# Reading Mutations in a Nanobody Against a DUF192 Protein

The target is a DUF192 domain-containing protein from Aeromicrobium, possibly a single domain of it. Its site combines arginines on a helix with loops bearing histidines, leucines and further arginines.

Target sequence: MTRLIVDGRDVAPVEIADTARSRRRGLLGRDGIDGALWLRPCRHVHGLRMRFDLDIAHVTRSGHVIAVDVLRRNRLGSFQRGTASIIEAERGAFEQWGLVAGSHVAAEPAS

Starting binder, a 116-residue nanobody: EVQLVESGGGQVETGGSLRLSCQASGSTSDIILMAWFRQRPGKEREFVATILVDDGFTTYGSSVKGRFTISRDNAKSTVYLQMNSLKPEDTAVYYCYAMTDMSQSWGQGTQVTVSS

Here is the predicted structure of the unmutated complex.
């Protein structure tokens, strides 16, 4: 029921990973995701054992996107100063949503 | 915080073997993966091998695949790099690396020198 809001627009469903177990698991074992996974708090991610490539966004505590990047399977994610959380999605999804560096993001209930 | 100490480096002839060790200490329960990187003379630091803590899944750099094996002793929070069939181009400082979801840590490095 949680929705990803990009610059005030409801663009996709979003799953929140806010426990140590859910952050550690991430998207392992999946062939894709409908929408995004938001890992909070999180400053580093990896693509090891992933079955697909990811778009990743580095997000500040206030919801400001400082950087976007592609995380290929079996690679380590980039470091970005100021990251408080990370959003992951299928590679190409951020383009469809208009999610870029400078965007503001939030997670809101659908109703 | 995680601290990493490498050991096991040294000089070996072409075709020889070495085993590197890396002991992690501090907040080791937070470690998601451990890895080895190396920096060859005049080159940037490069990826060698990675192991996931939870299930032992490994990946390797293409230049070392089949010759190097990363492994981990969960009880001691220690990661190893078994280096076989060593070549002069494997000469480098080898660095241990650990990642949590909030931080990354590097060891001080250990020198491996492979002579002709």
């Amino acid at each position: 029921m949680t929705r990803l809001i990009v610059d005030g627009r409801d663009v996709a469903p979003v799953e929140i990973a806010d426990t140590a177990r859910s952050r550690r698991r991430g998207l392992l074992g999946r062939d894709g995701i409908d929408g995004a996974l938001w890992l909070r708090p999180c400053r580093h991610v990896h693509g090891l054992r992933m079955r697909f490539d990811l778009d990743i966004a580095h997000v500040t505590r206030s919801g400001h996107v400082i950087a976007v990047d592609v995380l290929r399977r079996n690679r380590l994610g980039s470091f970005q100063r100021g990251t408080a959380s990370i959003i992951e999605a299928e590679r190409g999804a951020f383009e469809q949503w208009g999610l870029v560096a400078g965007s503001h993001v939030a997670a809101e209930p659908a109703s | 915080e995680v601290q990493l100490v490498e050991s096991g480096g040294g000089q070996v002839e072409t075709g020889g073997s070495l085993r590197l060790s890396c002991q992690a200490s501090g907040s080791t329960s937070d470690i998601i993966l451990m890895a080895w990187f190396r920096q060859r003379p005049g080159k940037e630091r490069e990826f060698v091998a990675t192991i996931l803590v939870d299930d032992g899944f490994t990946t390797y750099g293409s230049s070392v695949k089949g010759r190097f094996t990363i492994s981990r002793d969960n009880a001691k929070s220690t990661v190893y790099l078994q280096m076989n069939s060593l070549k002069p181009e494997d000469t480098a400082v080898y660095y241990c690396y650990a990642m949590t979801d909030m931080s990354q840590s590097w060891g001080q490095g250990t020198q491996v020198t492979v002579s002709s």

Numbering runs sequentially along each chain and follows no antibody scheme. All structures and outcomes here are computed, and none has been confirmed by experiment.

The nanobody engages the target mainly through its three variable loops, CDR1, CDR2 and CDR3. Each mutant is compared with the baseline, meaning the best design so far.

## 1. I31V

Is I31V predicted to strengthen the binder's hold on the target?

Result: No, predicted binding stays roughly where it was. Ile31 in CDR1 hydrogen-bonds to the target's Arg24 through the backbone, and valine keeps that bond. A backbone interaction has little apparent need for isoleucine's extra carbon. The baseline is unchanged.

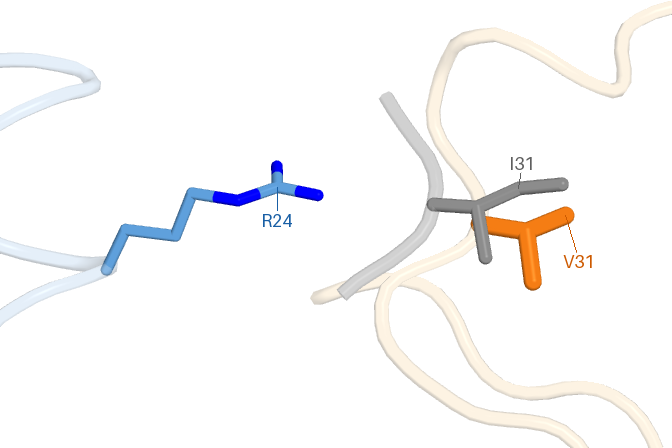
I31V beside the target's Arg24, with the old side chain gray, the new one orange and target residues blue. In every panel, a dashed line is a polar contact in that particular model; some don't hold up in repeat predictions, and the text doesn't count them.

## 2. L52V

Can L52V be regarded as beneficial for engaging the target?

Result: No, it is predicted to be highly detrimental. Leu52 in CDR2 rests against the target's His46, Leu48 and Arg49. The mutant cannot be placed reliably, so its contacts are unknown. Valine is shorter and branches nearer the backbone, and may fail to fill the same space. Leucine stays.

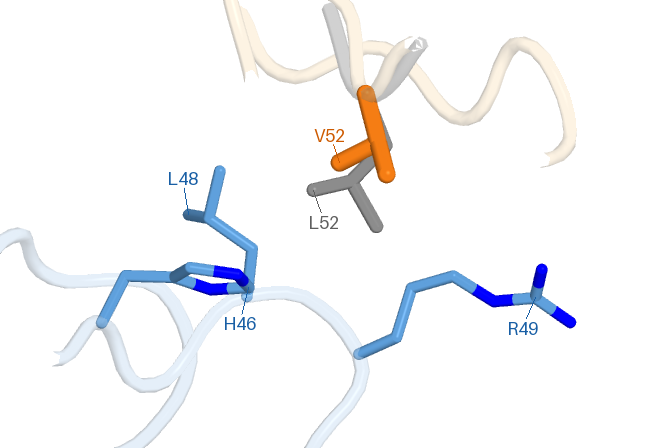
L52V with the target's His46, Leu48 and Arg49.

## 3. F57D/Y97F/M102Q

Assuming F57D/Y97F/M102Q were built, would it outbind the baseline?

Result: Probably not; it is predicted to fall far short, with no dependable bound structure. In the baseline, Phe57 in CDR2 covers the target's Leu48 and Arg49. In CDR3, Tyr97 meets target Leu76, and Met102 lies along target Pro41, Cys42 and Arg43. Making positions 57 and 102 polar could sacrifice hydrophobic packing, while position 97 loses a hydroxyl. No one mutation can be blamed, and none is kept.

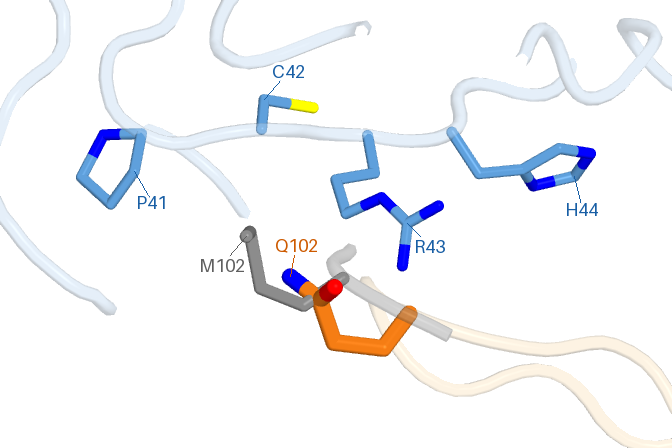
M102Q with the target's Pro41, Cys42, Arg43 and His44.

## 4. D30G/D55E

If D30G/D55E were made, would it lose grip on the target?

Result: Yes, its grip is expected to loosen, and its placement is uncertain. Asp30 in CDR1 only grazes the target's Arg24, whereas Asp55 in CDR2 forms a salt bridge with target Arg49. Glutamate keeps the charge but may overshoot that partner, and glycine may make CDR1 too flexible. Both aspartates remain.

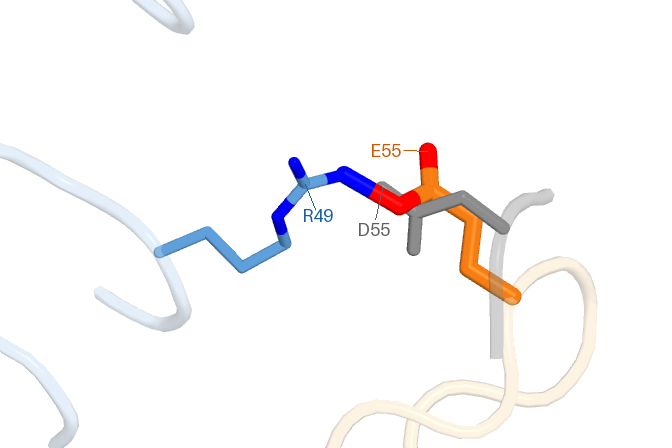
D55E beside the target's Arg49.

## 5. D101E/S103R

Is the predicted effect of D101E/S103R on affinity positive, negative or null?

Result: Essentially null. Like Asp101, Glu101 in CDR3 forms a salt bridge with the target's Arg23 and backbone hydrogen bonds with target Arg43 and His44. It also leans against Arg23, while the binder's position 103 still just brushes His44. Elsewhere, binder Ile31 loses its hydrogen bond to target Arg24, and binder Asp54 its packing there. Gains and losses may cancel, and the baseline stands.

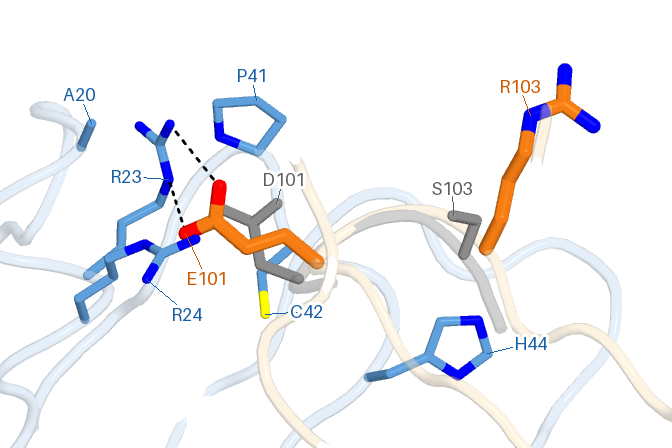
D101E/S103R with the target's Ala20, Arg23, Arg24, Pro41, Cys42 and His44.

## 6. D30N/F57L/S103Q

Does D30N/F57L/S103Q lose predicted affinity for the target?

Result: Yes, a great deal, and no trustworthy complex emerges. The binder's Asp30 and Ser103 are marginal to the interface, but Phe57 lies against target Leu48 and Arg49. Replacing its flat ring with leucine is a plausible cause, though the lost charge at position 30 and the bulkier side chain at 103 cannot be excluded. The mutant is dropped.

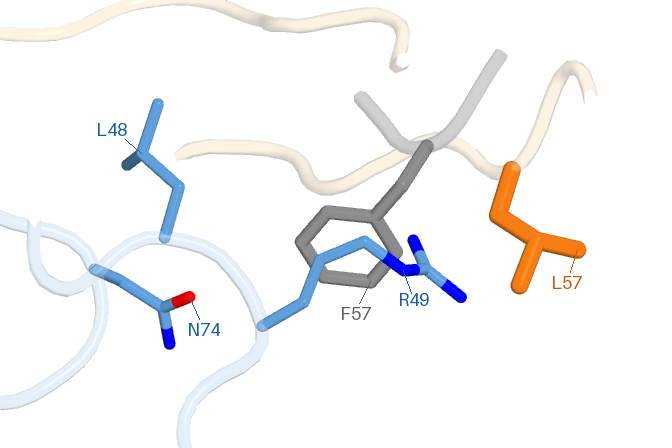
F57L with the target's Leu48, Arg49 and Asn74.

## 7. L33Q/F57Y

Does L33Q/F57Y strengthen binding in the prediction?

Result: No, predicted binding gets much weaker, and the binder's position is unresolved. Leu33 in CDR1 sits against the target's His46 and Leu76, where a polar amide could be costly to bury. Tyrosine preserves the binder's ring at position 57 and adds a hydroxyl. This pair alone cannot separate the two effects, and neither mutation is retained.

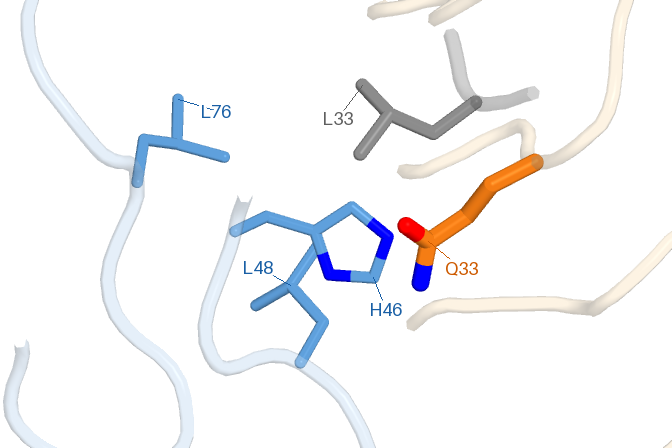
L33Q with the target's His46, Leu48 and Leu76.

## 8. D55S/F57N/S103G

Can D55S/F57N/S103G be considered helpful for engaging the target?

Result: No, it is predicted to be very harmful, with no reliable binding arrangement. The target's Arg49 normally receives both the charge of binder Asp55 and the ring of binder Phe57, which also covers target Leu48. Removing both may undermine CDR2's hold, and glycine at the peripheral position 103 may loosen CDR3. The baseline is unchanged.

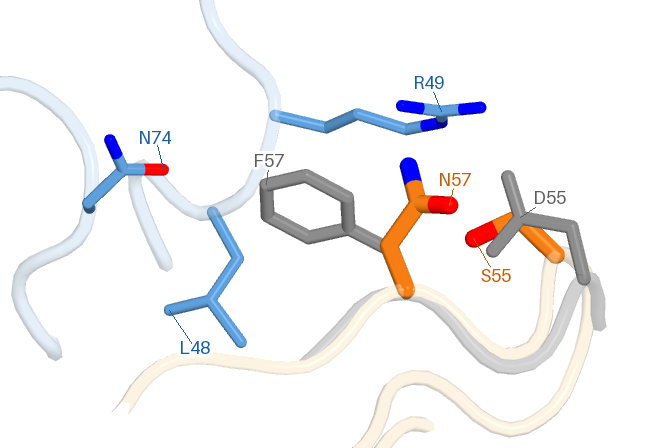
F57N and D55S, laid onto the earlier design's pose, with the target's Leu48, Arg49 and Asn74.

## 9. L33V

Were L33V built, would it beat the baseline at binding?

Result: Most likely, yes; predicted binding improves. Val33 keeps leucine's contacts with the target's His46 and Leu76 and adds target Leu48, which binder Thr50 stops touching. A compact hydrophobic side chain seems to fit this patch better, consistent with the poor showing of the mutant carrying glutamine here. L33V enters the baseline.

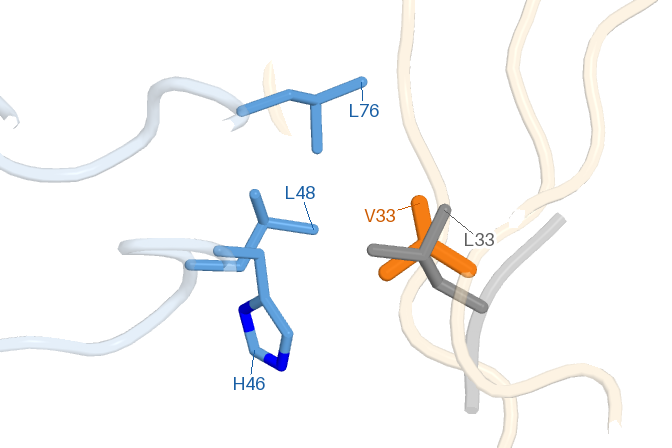
L33V with the target's His46, Leu48 and Leu76.

## 10. I51L/F57L

Would I51L/F57L lose grip on the target?

Result: Yes, its modelled grip loosens sharply. In this baseline Phe57 spans the target's Leu48, Arg49 and Asn74, but leucine reaches only Arg49. Position 51 in CDR2 gives up its faint contact with Leu48. Binder Thr50 regains Leu48, but binder Val33 loses target Leu76 and binder Thr59 loses Asn74. The ring's breadth probably matters, although I51L may contribute. Neither is kept.

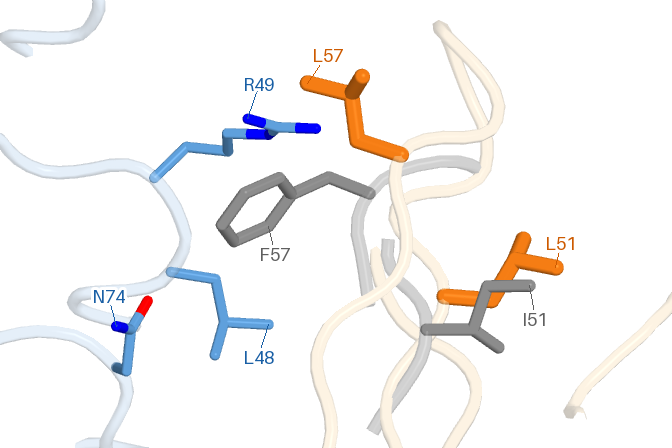
F57L and I51L with the target's Leu48, Arg49 and Asn74.

## 11. F57Y

Is the computed effect of F57Y on affinity positive, negative or null?

Result: About null. Tyr57 preserves the packing against the target's Leu48, Arg49 and Asn74 and adds a hydrogen bond to Asn74. That bond may merely replace one with water. This tolerance suggests L33Q was the problem in mutant 7, though that mutant had an earlier baseline. Phe57 stays in the baseline.

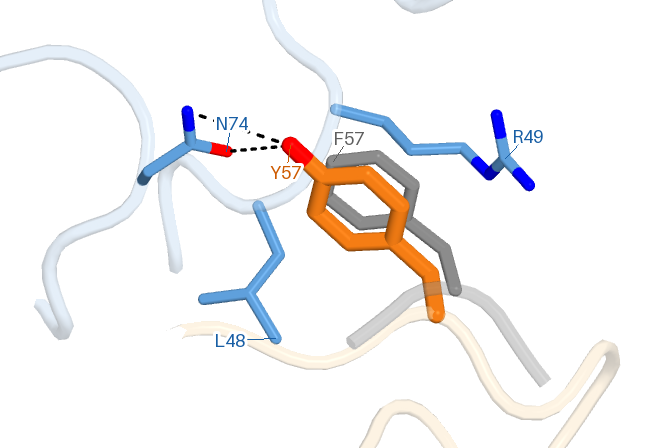
F57Y with the target's Leu48, Arg49 and Asn74.

## 12. I31D/I32V/F57Y

Is I31D/I32V/F57Y predicted to lose affinity?

Result: No, it gains predicted affinity. In CDR1, Asp31 settles against the target's Arg24, which Ile31 only skims in this baseline, while Val32 loses isoleucine's light contacts with target Arg24 and His46. Tyr57 again hydrogen-bonds to target Asn74. The binder's framework Phe47 picks up target Arg75, and binder Val33 lets go of target Leu48 and Leu76.

Since F57Y alone is neutral, the gain probably involves CDR1. An acid suits an arginine neighbor, but no salt bridge appears and I31D is not tested alone. All three mutations join the baseline.

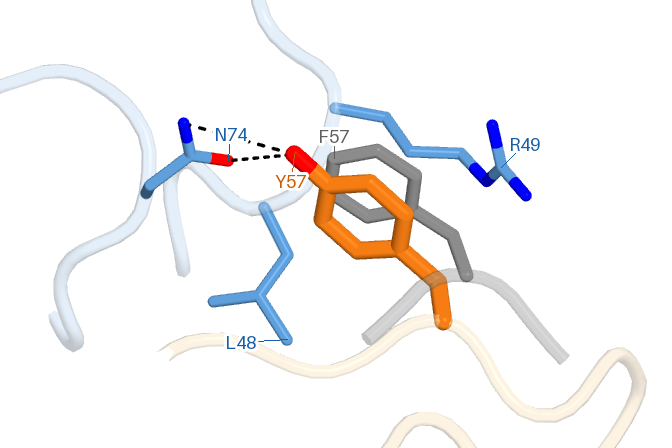
F57Y with the target's Leu48, Arg49 and Asn74.

## 13. T50V/M99W/Q104W

Is T50V/M99W/Q104W expected to strengthen the binder's hold?

Result: No, predicted binding is far weaker, and no credible complex forms. In the baseline, Thr50 in CDR2 touches the target's Leu76. In CDR3, Met99 follows target His44, Val45 and His46, and Gln104 meets target His44 and Phe79. Two rigid tryptophans may crowd the space around His44, though losing threonine's hydroxyl could also matter. All three are discarded.

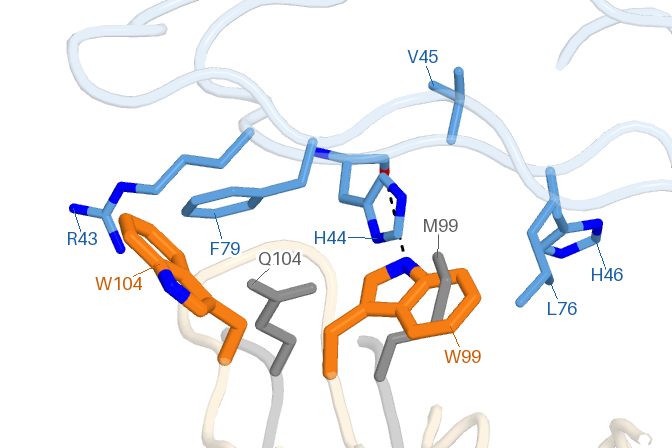
M99W and Q104W with the target's Arg43, His44, Val45, His46, Leu76 and Phe79.

## 14. D31L/D55S

Can D31L/D55S be regarded as beneficial for binding?

Result: No, it is predicted to be detrimental. Leu31 loses aspartate's contact with the target's Arg24, and Ser55 trades a salt bridge to target Arg49 for a glancing touch. Binder Val33 recovers target Leu48 and Leu76, evidently without compensating. Removing acids beside arginines probably explains the decline, in unknown shares. Both aspartates stay.

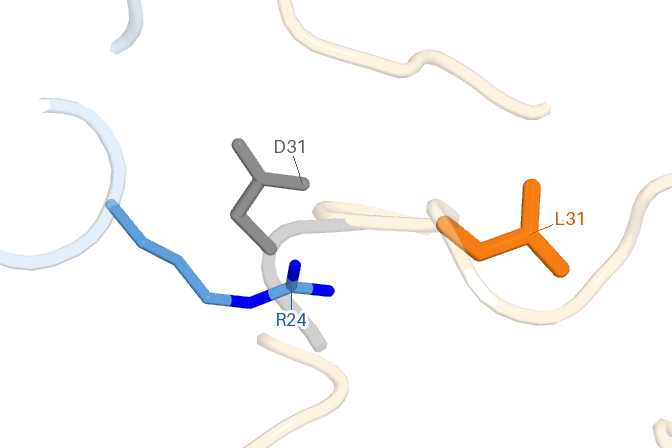
D31L beside the target's Arg24, with the old binder laid onto the new pose.

## 15. S103D

Assuming S103D were built, would it bind better than the baseline?

Result: Probably not; they are predicted to be about even. Serine and aspartate both sit at the fringe of the target's His44. Added negative charge seems to offer little without a close partner. Ser103 remains.

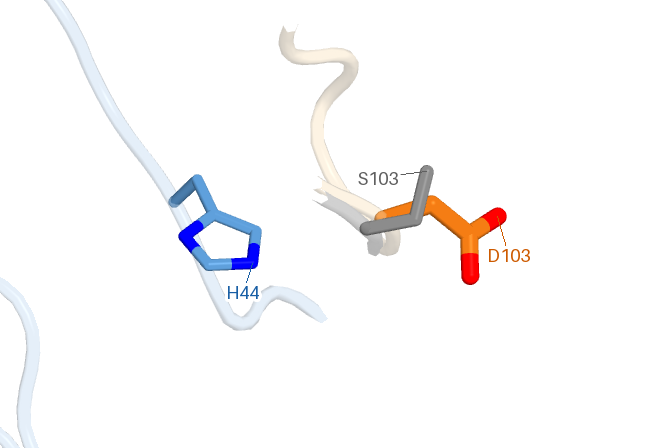
S103D beside the target's His44.

## 16. T59V/S103R

If T59V/S103R were made, would it lose grip on the target?

Result: No, its grip is predicted to tighten. Val59 in CDR2 keeps threonine's contact with the target's Asn74, with a methyl replacing the hydroxyl, and Arg103 remains peripheral to target His44. Binder Asp31 gains a backbone hydrogen bond to target Arg24, binder Val33 regains target Leu76, and binder Thr50 shifts from Leu76 to target Leu48. The binder's Phe47 and Met99 lose target Arg75 and His46, respectively.

Position 103 seems indifferent in mutants 5 and 15, which hints at Val59, but neither mutation is isolated and their own contacts do not explain the gain. Both are carried forward.

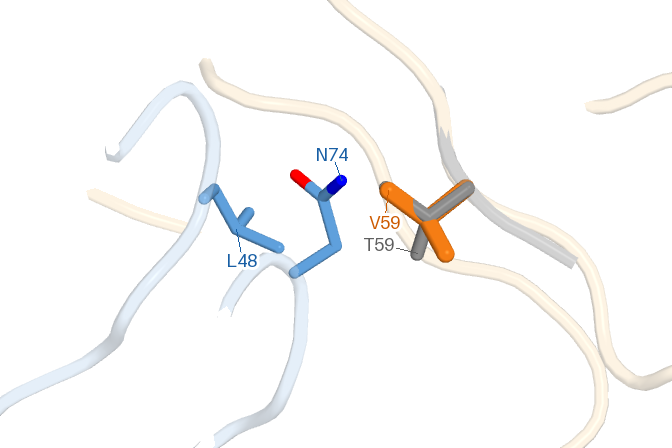
T59V with the target's Leu48 and Asn74.

## The overall best design

Mutant 16 is the best design, carrying I31D/I32V/L33V/F57Y/T59V/S103R relative to the start. It is predicted to bind far better than the starting nanobody, and its interface is modelled with confidence.

Final sequence: EVQLVESGGGQVETGGSLRLSCQASGSTSDDVVMAWFRQRPGKEREFVATILVDDGYTVYGSSVKGRFTISRDNAKSTVYLQMNSLKPEDTAVYYCYAMTDMRQSWGQGTQVTVSS

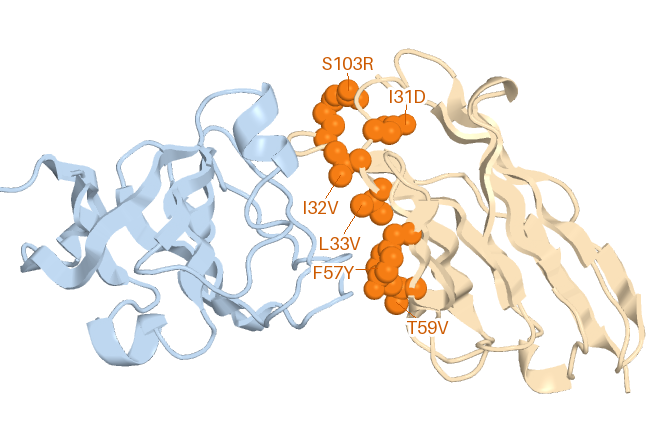
The whole final complex, with the target pale blue, the binder pale orange and side chains that differ from the start as orange spheres.

## What this target wants from a binder

The predictions favor acids facing the target's arginines: binder Asp31 and Asp54 at Arg24, Asp55 at Arg49, and Asp101 at Arg23. Glutamate appears tolerable at position 101, but every mutant replacing Asp55 fares worse.

They also favor closely fitted hydrophobic side chains over the target's His46, Leu48, Arg49, Asn74 and Leu76. That means a compact valine at binder position 33, leucine at 52, an aromatic ring at 57 and perhaps valine at 59, with Phe37 and Tyr97 covering Leu76. Along the target loop from Pro41 to Val45, the binder keeps flexible Met99, Met102 and Gln104 and the backbone hydrogen bonds of position 101. Position 103 appears permissive.

The predictions argue most directly against shortening the binder's Leu52 to valine. On evidence from combined mutations, they also disfavor removing the ring at 57, making 33 or 102 polar, stripping the acids at 31 and 55, and placing tryptophans at 99 and 104.